The target is 3-dehydroquinate dehydratase from Bacillota.

Target sequence: MKNDKVFKRIEKNTFASCIPIISRNQNELLADVEAGVANGCDFLEWRRDHFRPDEVVKSDEEINLLNAIKARMPNQGLIYTYRSHREGGVCLTSDEIREAAITTAIKSKVVDYVDVELNNEATFLERIKQVLKDSCTKWIVSHHNFEKTPNSKEMTALYTAMDSIGGDVLKLAVTPHTTADLRCVLQETLKYNDQTEKTIIAIAMGELGGITRIVTELCGGSLTYTAGTGKTAPGQLSLEEIVDLRKKIALI

Starting minibinder sequence: MRSRRFDPADDNVDPREFQSYLQDAAMIGATFEDIREIVSQMSRKSLIRLLRVTPPGTRLARLIRELL

The predicted pose of the binder on its target:
């Protein structure tokens, strides 16, 4: 348990909102955190790969930043994500630098989750898992396919791999191009959600995936990502818009 | 009120950050048509720079080549 008394958890089969923070420097970061909190989200995700991406991470500075972030969000959960370039991250930094930063975040004791991709070297993942053993920080194991939706067998294999490698939360983000693709995401996620005690985050990206963002808990997921301080691209849904839609369909 | 984070008409945008920004937008609900609209506003110079950091064989890489 954290010294601040409460770790925030993503509860299985419930709805939680997360605002990703893609700030490039400290001034932007602290302003974006305050704006995200004002929007009423459950979690904020610090996309660390966007923050001064060409600079070496110094542990003392990182801890100071993490403490400053958490001081501004006492009631929200913090997800720390140093996204790999292999899965859409900004930084071309070596996995050694990424590992040191993630390790520092775990040891800070103010991070509720680290998001670390399934597609990493086994020894990298094993060292992260060792650090997690002595911490209340939990592991969101993630996989992203920005181009397509895997077939049924492939999707089952992904969920199974994320579960068996020891992730606490299983995160799958894929891209449907047809309603058949979307139905596959829904069917396989609901099926696996019934088979595991672990929480799932399931995202169908793009225009066909709105249902997985608006009513994620009915799709086998438990957390959705939303625009926070204003849309950064056309077509994004703000947290306010998602809440309004959920009211209109009598979910809240 | 916060201003738009990335202006596609601004040739000084770091292409590595922009490529990641475009992929992240899909996580929050942006369609590929939304991405096309954004990328279509970019100068030829910026498109060339974006293509250099975009994984080959992706829909984004094909879109950039169509616009060039």
């Amino acid at each position: 348990m954290k010294n601040d008394k409460v770790f925030k958890r993503i509860e299985k089969n419930t709805f939680a909102s997360c605002i990703p923070i893609i700030s490039r420097n400290q001034n932007e970061l602290l302003a974006d955190v305050e704006a995200g909190v004002a929007n009423g989200c459950d979690f904020l995700e610090w996309r660390r790969d966007h923050f001064r991406p060409d600079e070496v991470v110094k542990s003392d500075e990182e801890i100071n930043l993490l403490n400053a972030i958490k001081a501004r969000m006492p009631n929200q959960g913090l997800i720390y994500t140093y996204r790999s370039h292999r899965e859409g991250g900004v930084c071309l930094t070596s996995d050694e630098i990424r590992e040191a930063a993630i390790t520092t975040a775990i040891k800070s004791k103010v991070v509720d989750y680290v998001d670390v991709e399934l597609n990493n070297e086994a020894t990298f993942l094993e060292r992260i898992k060792q650090v997690l053993k002595d911490s209340c920080t939990k592991w969101i194991v993630s996989h992203h396919n920005f181009e397509k939706t895997p077939n049924s067998k492939e999707m089952t294999a992904l969920y199974t791999a994320m579960d068996s490698i020891g992730g606490d939360v299983l995160k799958l983000a894929v891209t449907p191009h047809t309603t058949a693709d979307l139905r596959c995401v829904l069917q396989e996620t609901l099926k696996y959600n019934d088979q595991t005690e672990k929480t799932i985050i399931a995202i169908a990206m793009g225009e066909l995936g709105g249902i997985t963002r608006i009513v994620t808990e009915l799709c086998g997921g438990s957390l959705t990502y939303t625009a926070g301080t204003g849309k950064t691209a056309p077509g994004q849904l703000s947290l306010e818009e998602i809440v309004d839609l959920r009211k209109k369909i009598a979910l809240i | 009120m916060r201003s738009r984070r990335f202006d596609p008409a601004d040739d000084n945008v770091d292409p590595r950050e922009f490529q990641s920004y475009l992929q992240d937008a899909a996580m929050i609900g942006a369609t590929f048509e939304d991405i096309r609209e954004i990328v279509s506003q970019m100068s030829r110079k910026s498109l060339i720079r974006l293509l250099r950091v975009t994984p080959p064989g992706t829909r984004l890489a094909r879109l950039i080549r169509e616009l060039l």

All structures and binding outcomes described here are computational predictions, and none has been measured experimentally.

## Variant 1

S20H+D34G ranks far lower than the starting design, the first incumbent. In the binder's first helix, S20 hydrogen-bonds to the target's R47, H50 and G88 backbone, while D34, in the second helix, rests against target P234. The variant cannot be placed reliably. Histidine may be too large for the serine's polar niche, and glycine may destabilize the helix.

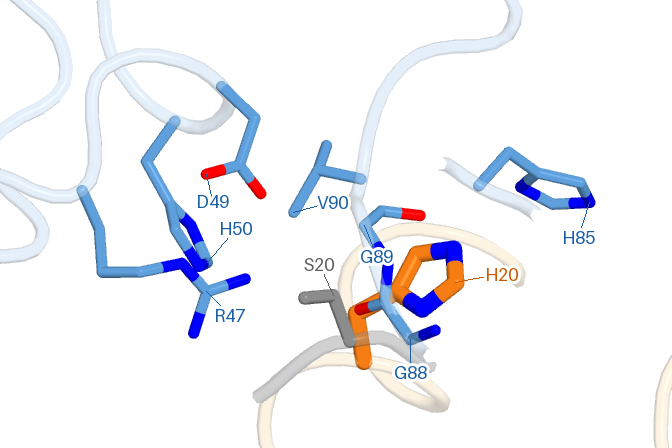
S20H beside target R47, H50, G88 and V90, with the old side chain gray, the new one orange and target residues blue. Only one of the repeated predictions is pictured each time, with dashes for its possible hydrogen bonds; only those that persist from model to model count as bonds in the text.

## Variant 2

A26H+A30L is predicted to impair binding. Binder A26, in the first helix, meets target M205 and shares a backbone hydrogen bond with G206. The loop residue A30 only grazes the target's G206 and A233 to Q236. Crowding by either larger side chain is plausible, but the variant's position is too uncertain to confirm it.

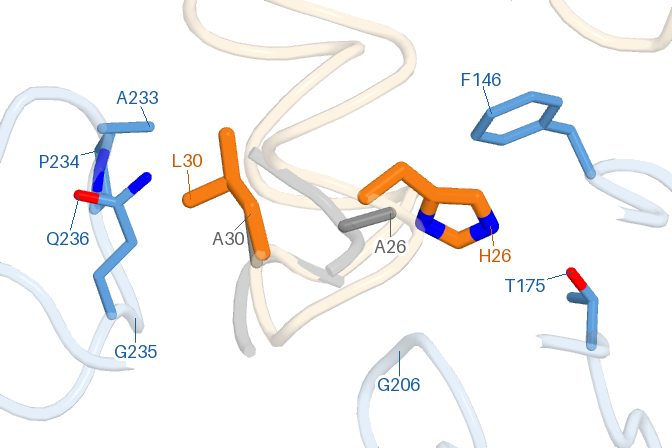
A26H+A30L overlaid on the incumbent's pose, near target F146, G206, A233 and Q236.

## Variant 3

Q19Y+M27L ranks higher and becomes the incumbent. Both positions lie in the binder's first helix. Q19 has no consistent partner, whereas Y19 lies against target H85 and G88, and binder V53 gains a backbone hydrogen bond to H85. L27 keeps methionine's hydrophobic contact with target I203 and M205 but gives up H144, A173 and Y225. The added aromatic surface is an attractive explanation, although neither replacement is tested alone.

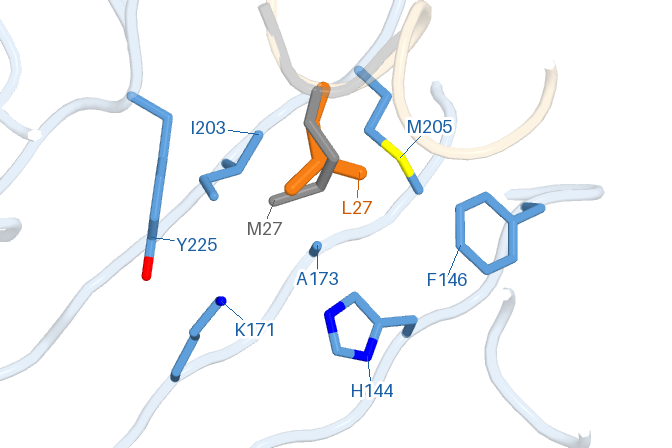
M27L among target H144, A173, I203, M205 and Y225.

## Variant 4

With R5F+R59L, the modelled interaction gets weaker. The binder's loop residue R5 forms salt bridges with target E28 and D32, which F5 exchanges for contact with T232. In the fourth helix, R59 hydrogen-bonds to the target's F146 backbone and E147 and touches H177, whereas L59 merely leans on E147. Both arginines lie by acidic residues, which probably suit hydrophobic replacements poorly.

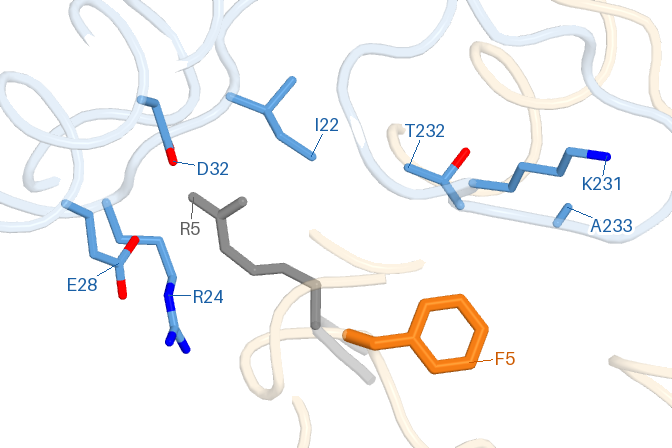
R5F near target I22, E28, D32 and T232.

## Variant 5

E17Q+Q23I is predicted to be severely damaging, and no dependable binding arrangement emerges. In the incumbent's first helix, E17 lies against target R24, and Q23 against G88 and F146. Glutamine removes a negative charge beside an arginine, while isoleucine branches close to the backbone and may fit the space poorly. Either could be responsible.

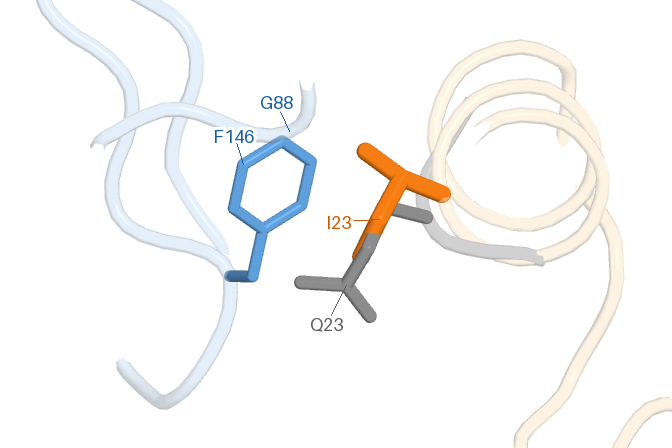
Q23I superimposed on the incumbent's pose, beside target G88 and F146.

## Variant 6

Q23L+V53S also ranks far lower, and its placement is uncertain. Leucine again offers a branched side chain where binder Q23 meets target G88 and F146. V53, in the binder's third helix, bonds to target H85 through its backbone. Serine could in principle do the same, so any harm there might come from poorer packing within the binder.

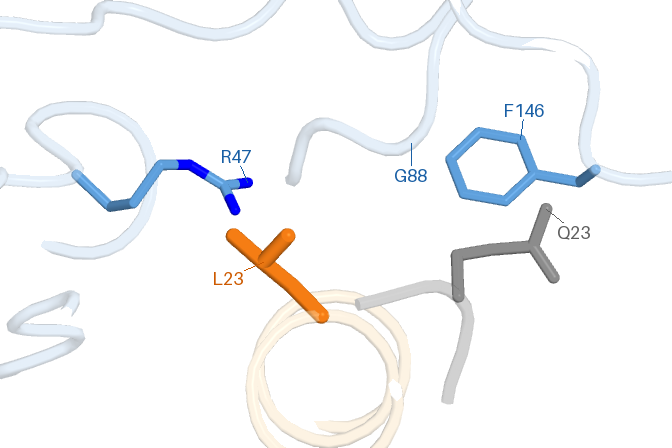
Q23L laid onto the incumbent's pose, near target R47, G88 and F146.

## Variant 7

F6Y+A26K is expected to be a stronger binder and is carried forward. In the binder's opening loop, Y6 preserves the ring's contact with target I22 and adds a hydrogen bond to H50, a natural use of its hydroxyl. K26 still touches target M205, although the backbone bond to G206 disappears. The new tyrosine bond may contribute, but its effect cannot be separated from the lysine's.

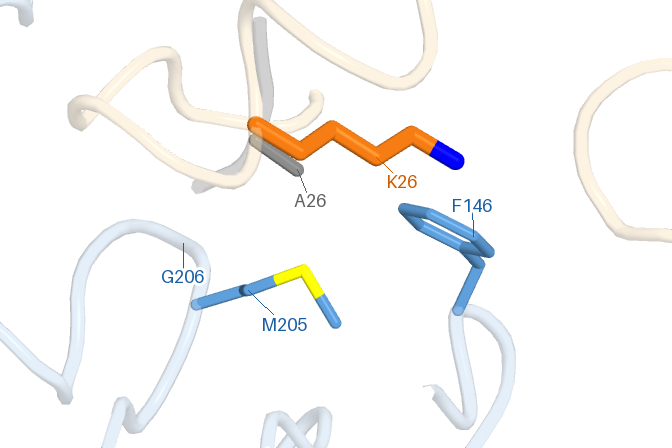
A26K beside target F146, M205 and G206.

## Variant 8

Q23M+D24T is predicted to be advantageous, giving a new incumbent. Binder Q23 by now touches only target F146, while M23 reaches G88 as well. Its flexible, unbranched chain may fit where isoleucine and leucine seemingly do not. Binder T24 exchanges aspartate's salt bridge with target R47 for a hydrogen bond and adds contact with P20, suggesting that a small, partly nonpolar residue suffices. Meanwhile, binder K26 shifts from target M205 to bond with the F146 backbone.

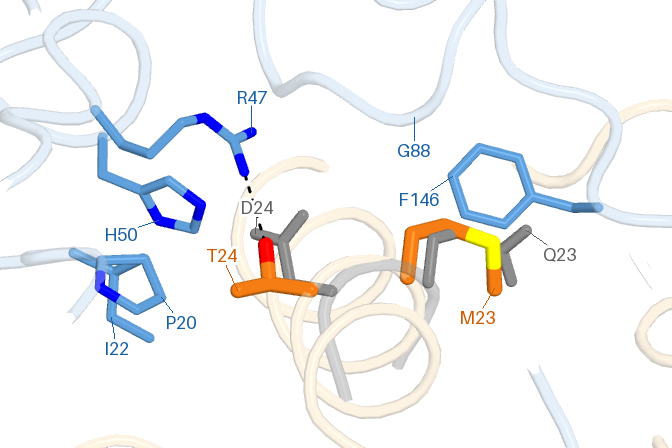
Q23M+D24T among target P20, R47, G88 and F146.

## Variant 9

The modelled interaction gets much weaker with E17H+R59P. In the incumbent, E17 touches target V90, and R59 meets H177 and bonds to E147 through its backbone. Proline lacks an amide hydrogen and can distort a helix, while histidine removes the charge at position 17. With no trustworthy model of the complex, these remain hypotheses.

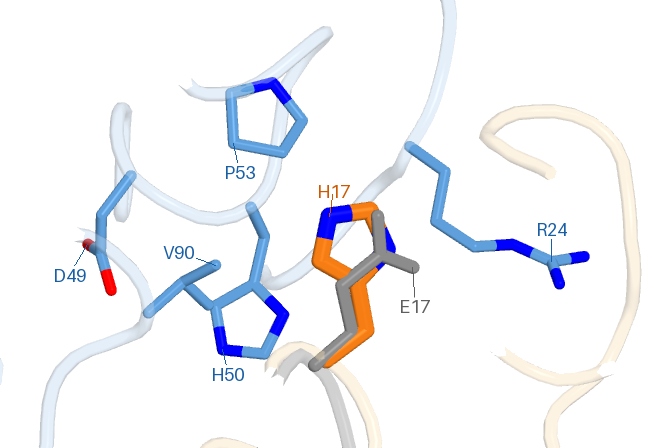
E17H overlaid on the incumbent's pose, near target R24, H50, P53 and V90.

## Variant 10

E17H+F32W ranks far lower. Binder H17 retains target V90, adds R24, H50 and P53, and hydrogen-bonds to the H50 backbone. In the second helix, F32 has no regular target partner, and W32 only brushes F146, T175 and H177. Elsewhere, binder K26, I28 and R59 lose their links to target F146, Y225 and H177, respectively. Local gains may thus come at the expense of the wider fit.

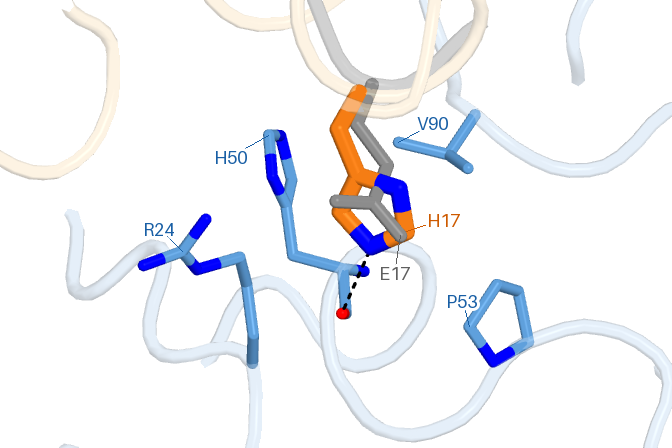
E17H beside target R24, H50, P53 and V90.

## Variant 11

T31S+F32W is expected to be a weaker binder. The binder's loop residue T31 rests on target E207, which the smaller serine scarcely reaches, and W32 gains only marginal contact with F146 and T175. As in the previous tryptophan variant, binder K26 loses its bond to F146 and R59 leaves H177, suggesting that the larger ring disturbs this region.

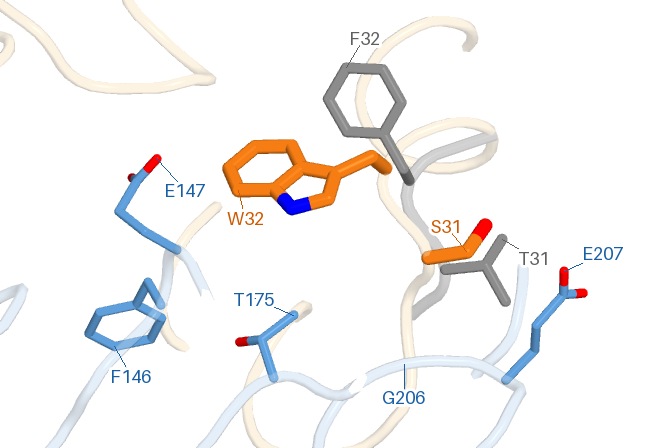
T31S+F32W near target F146, T175 and E207.

## Variant 12

T31S+R59P ranks lower. Here binder S31 maintains contact with target E207, but P59 has neither arginine's backbone bond to E147 nor its contact with H177. Binder T24 also loses target P20, while K26 regains the backbone bond to G206. The contacts point toward the proline, without clearing the serine.

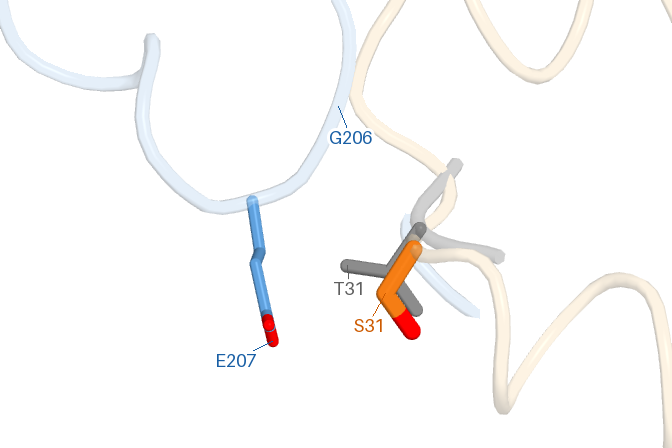
T31S beside target G206 and E207.

## Variant 13

Y6D+A30I is predicted to be damaging. Binder Y6 lies against target I22 and R24 and hydrogen-bonds to H50 and the I22 backbone. The short aspartate sustains none of this, and neighboring R5 loses its salt bridge with target D32. Binder I30 engages target A233 and Q236 more firmly than alanine does, but any benefit seems outweighed by the loosened opening loop.

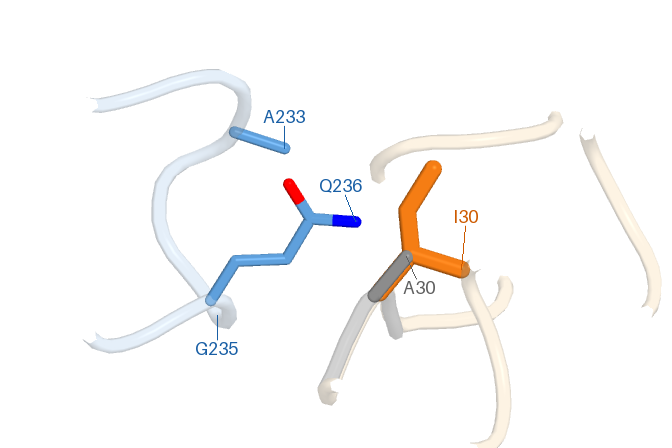
A30I beside target A233, G235 and Q236.

## Variant 14

E17Q+L27I is predicted to impair binding severely, and the variant finds no reliable position. Binder L27 now nestles against target I203 and Y225, and isoleucine's earlier branch may suit this pocket or the helix less well. However, every variant that replaces binder E17 fares far worse, so glutamine is at least as suspect. The glutamate's modest contact with target V90 does not explain this pattern.

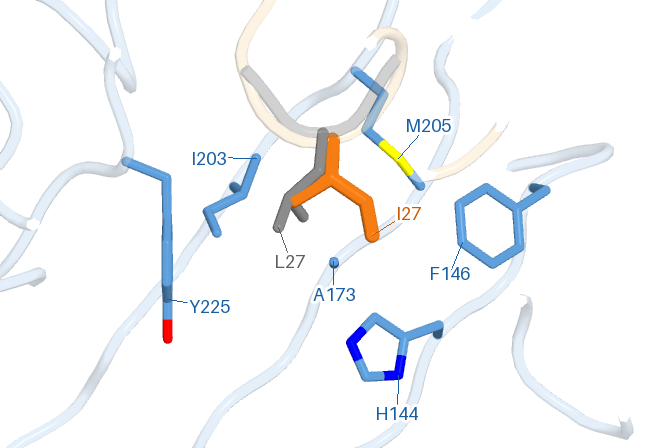
L27I superimposed on the incumbent's pose, among target H144, I203, M205 and Y225.

## Variant 15

L27F+I28L is predicted to be tolerated, ranking about level with the incumbent, which stays. Binder F27 keeps target I203 and Y225, extends to H144, K171, A173 and M205, and bonds to R213 through its backbone. L28 keeps target P20, Y225, T226 and Q236, trading A227 for a backbone bond with L237. The pocket appears to accept different hydrophobic shapes, although the extra contacts bring no net gain.

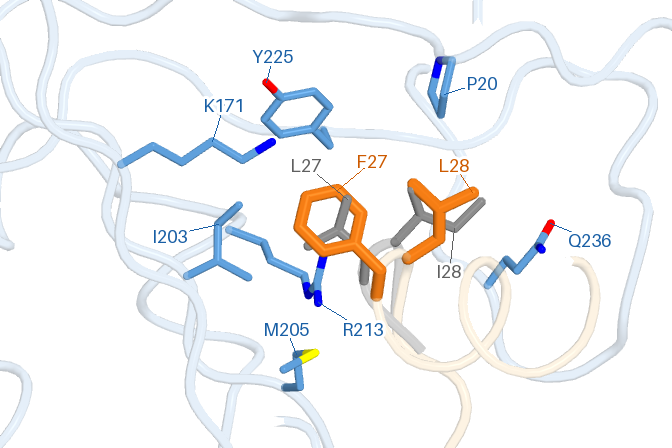
L27F+I28L among target P20, I203, M205, R213, Y225 and Q236.

## The final design

The overall best is variant 8, which accumulates F6Y+Q19Y+Q23M+D24T+A26K+M27L. It ranks far higher than the starting design, and its interface is predicted with confidence.

Final sequence: MRSRRYDPADDNVDPREFYSYLMTAKLIGATFEDIREIVSQMSRKSLIRLLRVTPPGTRLARLIRELL

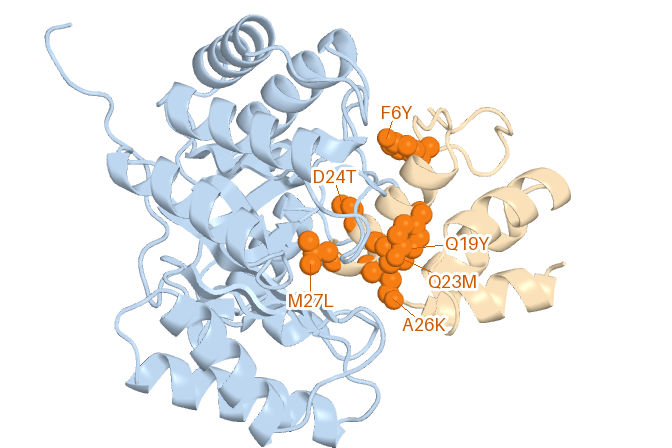
The final complex, with the target pale blue, the binder pale orange and side chains that differ from the start as orange spheres.

Since all replacements come in pairs, preferences at single positions are inferences. The predictions favor an interface carried by the binder's first helix, with hydrophobic residues at 27 and 28 against target I203, Y225 and P20. They favor small hydroxyl-bearing residues at 20 and 24 facing target R47, an unbranched methionine at 23 and lysine at 26 by F146, and tyrosine at 19 against H85 and G88. Around this helix, the preferred binder residues are tyrosine at 6 for target I22 and H50, arginine at 5 for E28 and D32, and arginine at 59 by E147 and H177.

The predictions argue for keeping binder E17, T31 and D34, and against branched side chains at 23, histidine at 20, tryptophan at 32 and proline at 59. Enlarging A30 brings no overall benefit in either pairing. On this target, the models favor additions that preserve the existing polar and hydrophobic anchors over those that simply touch more surface.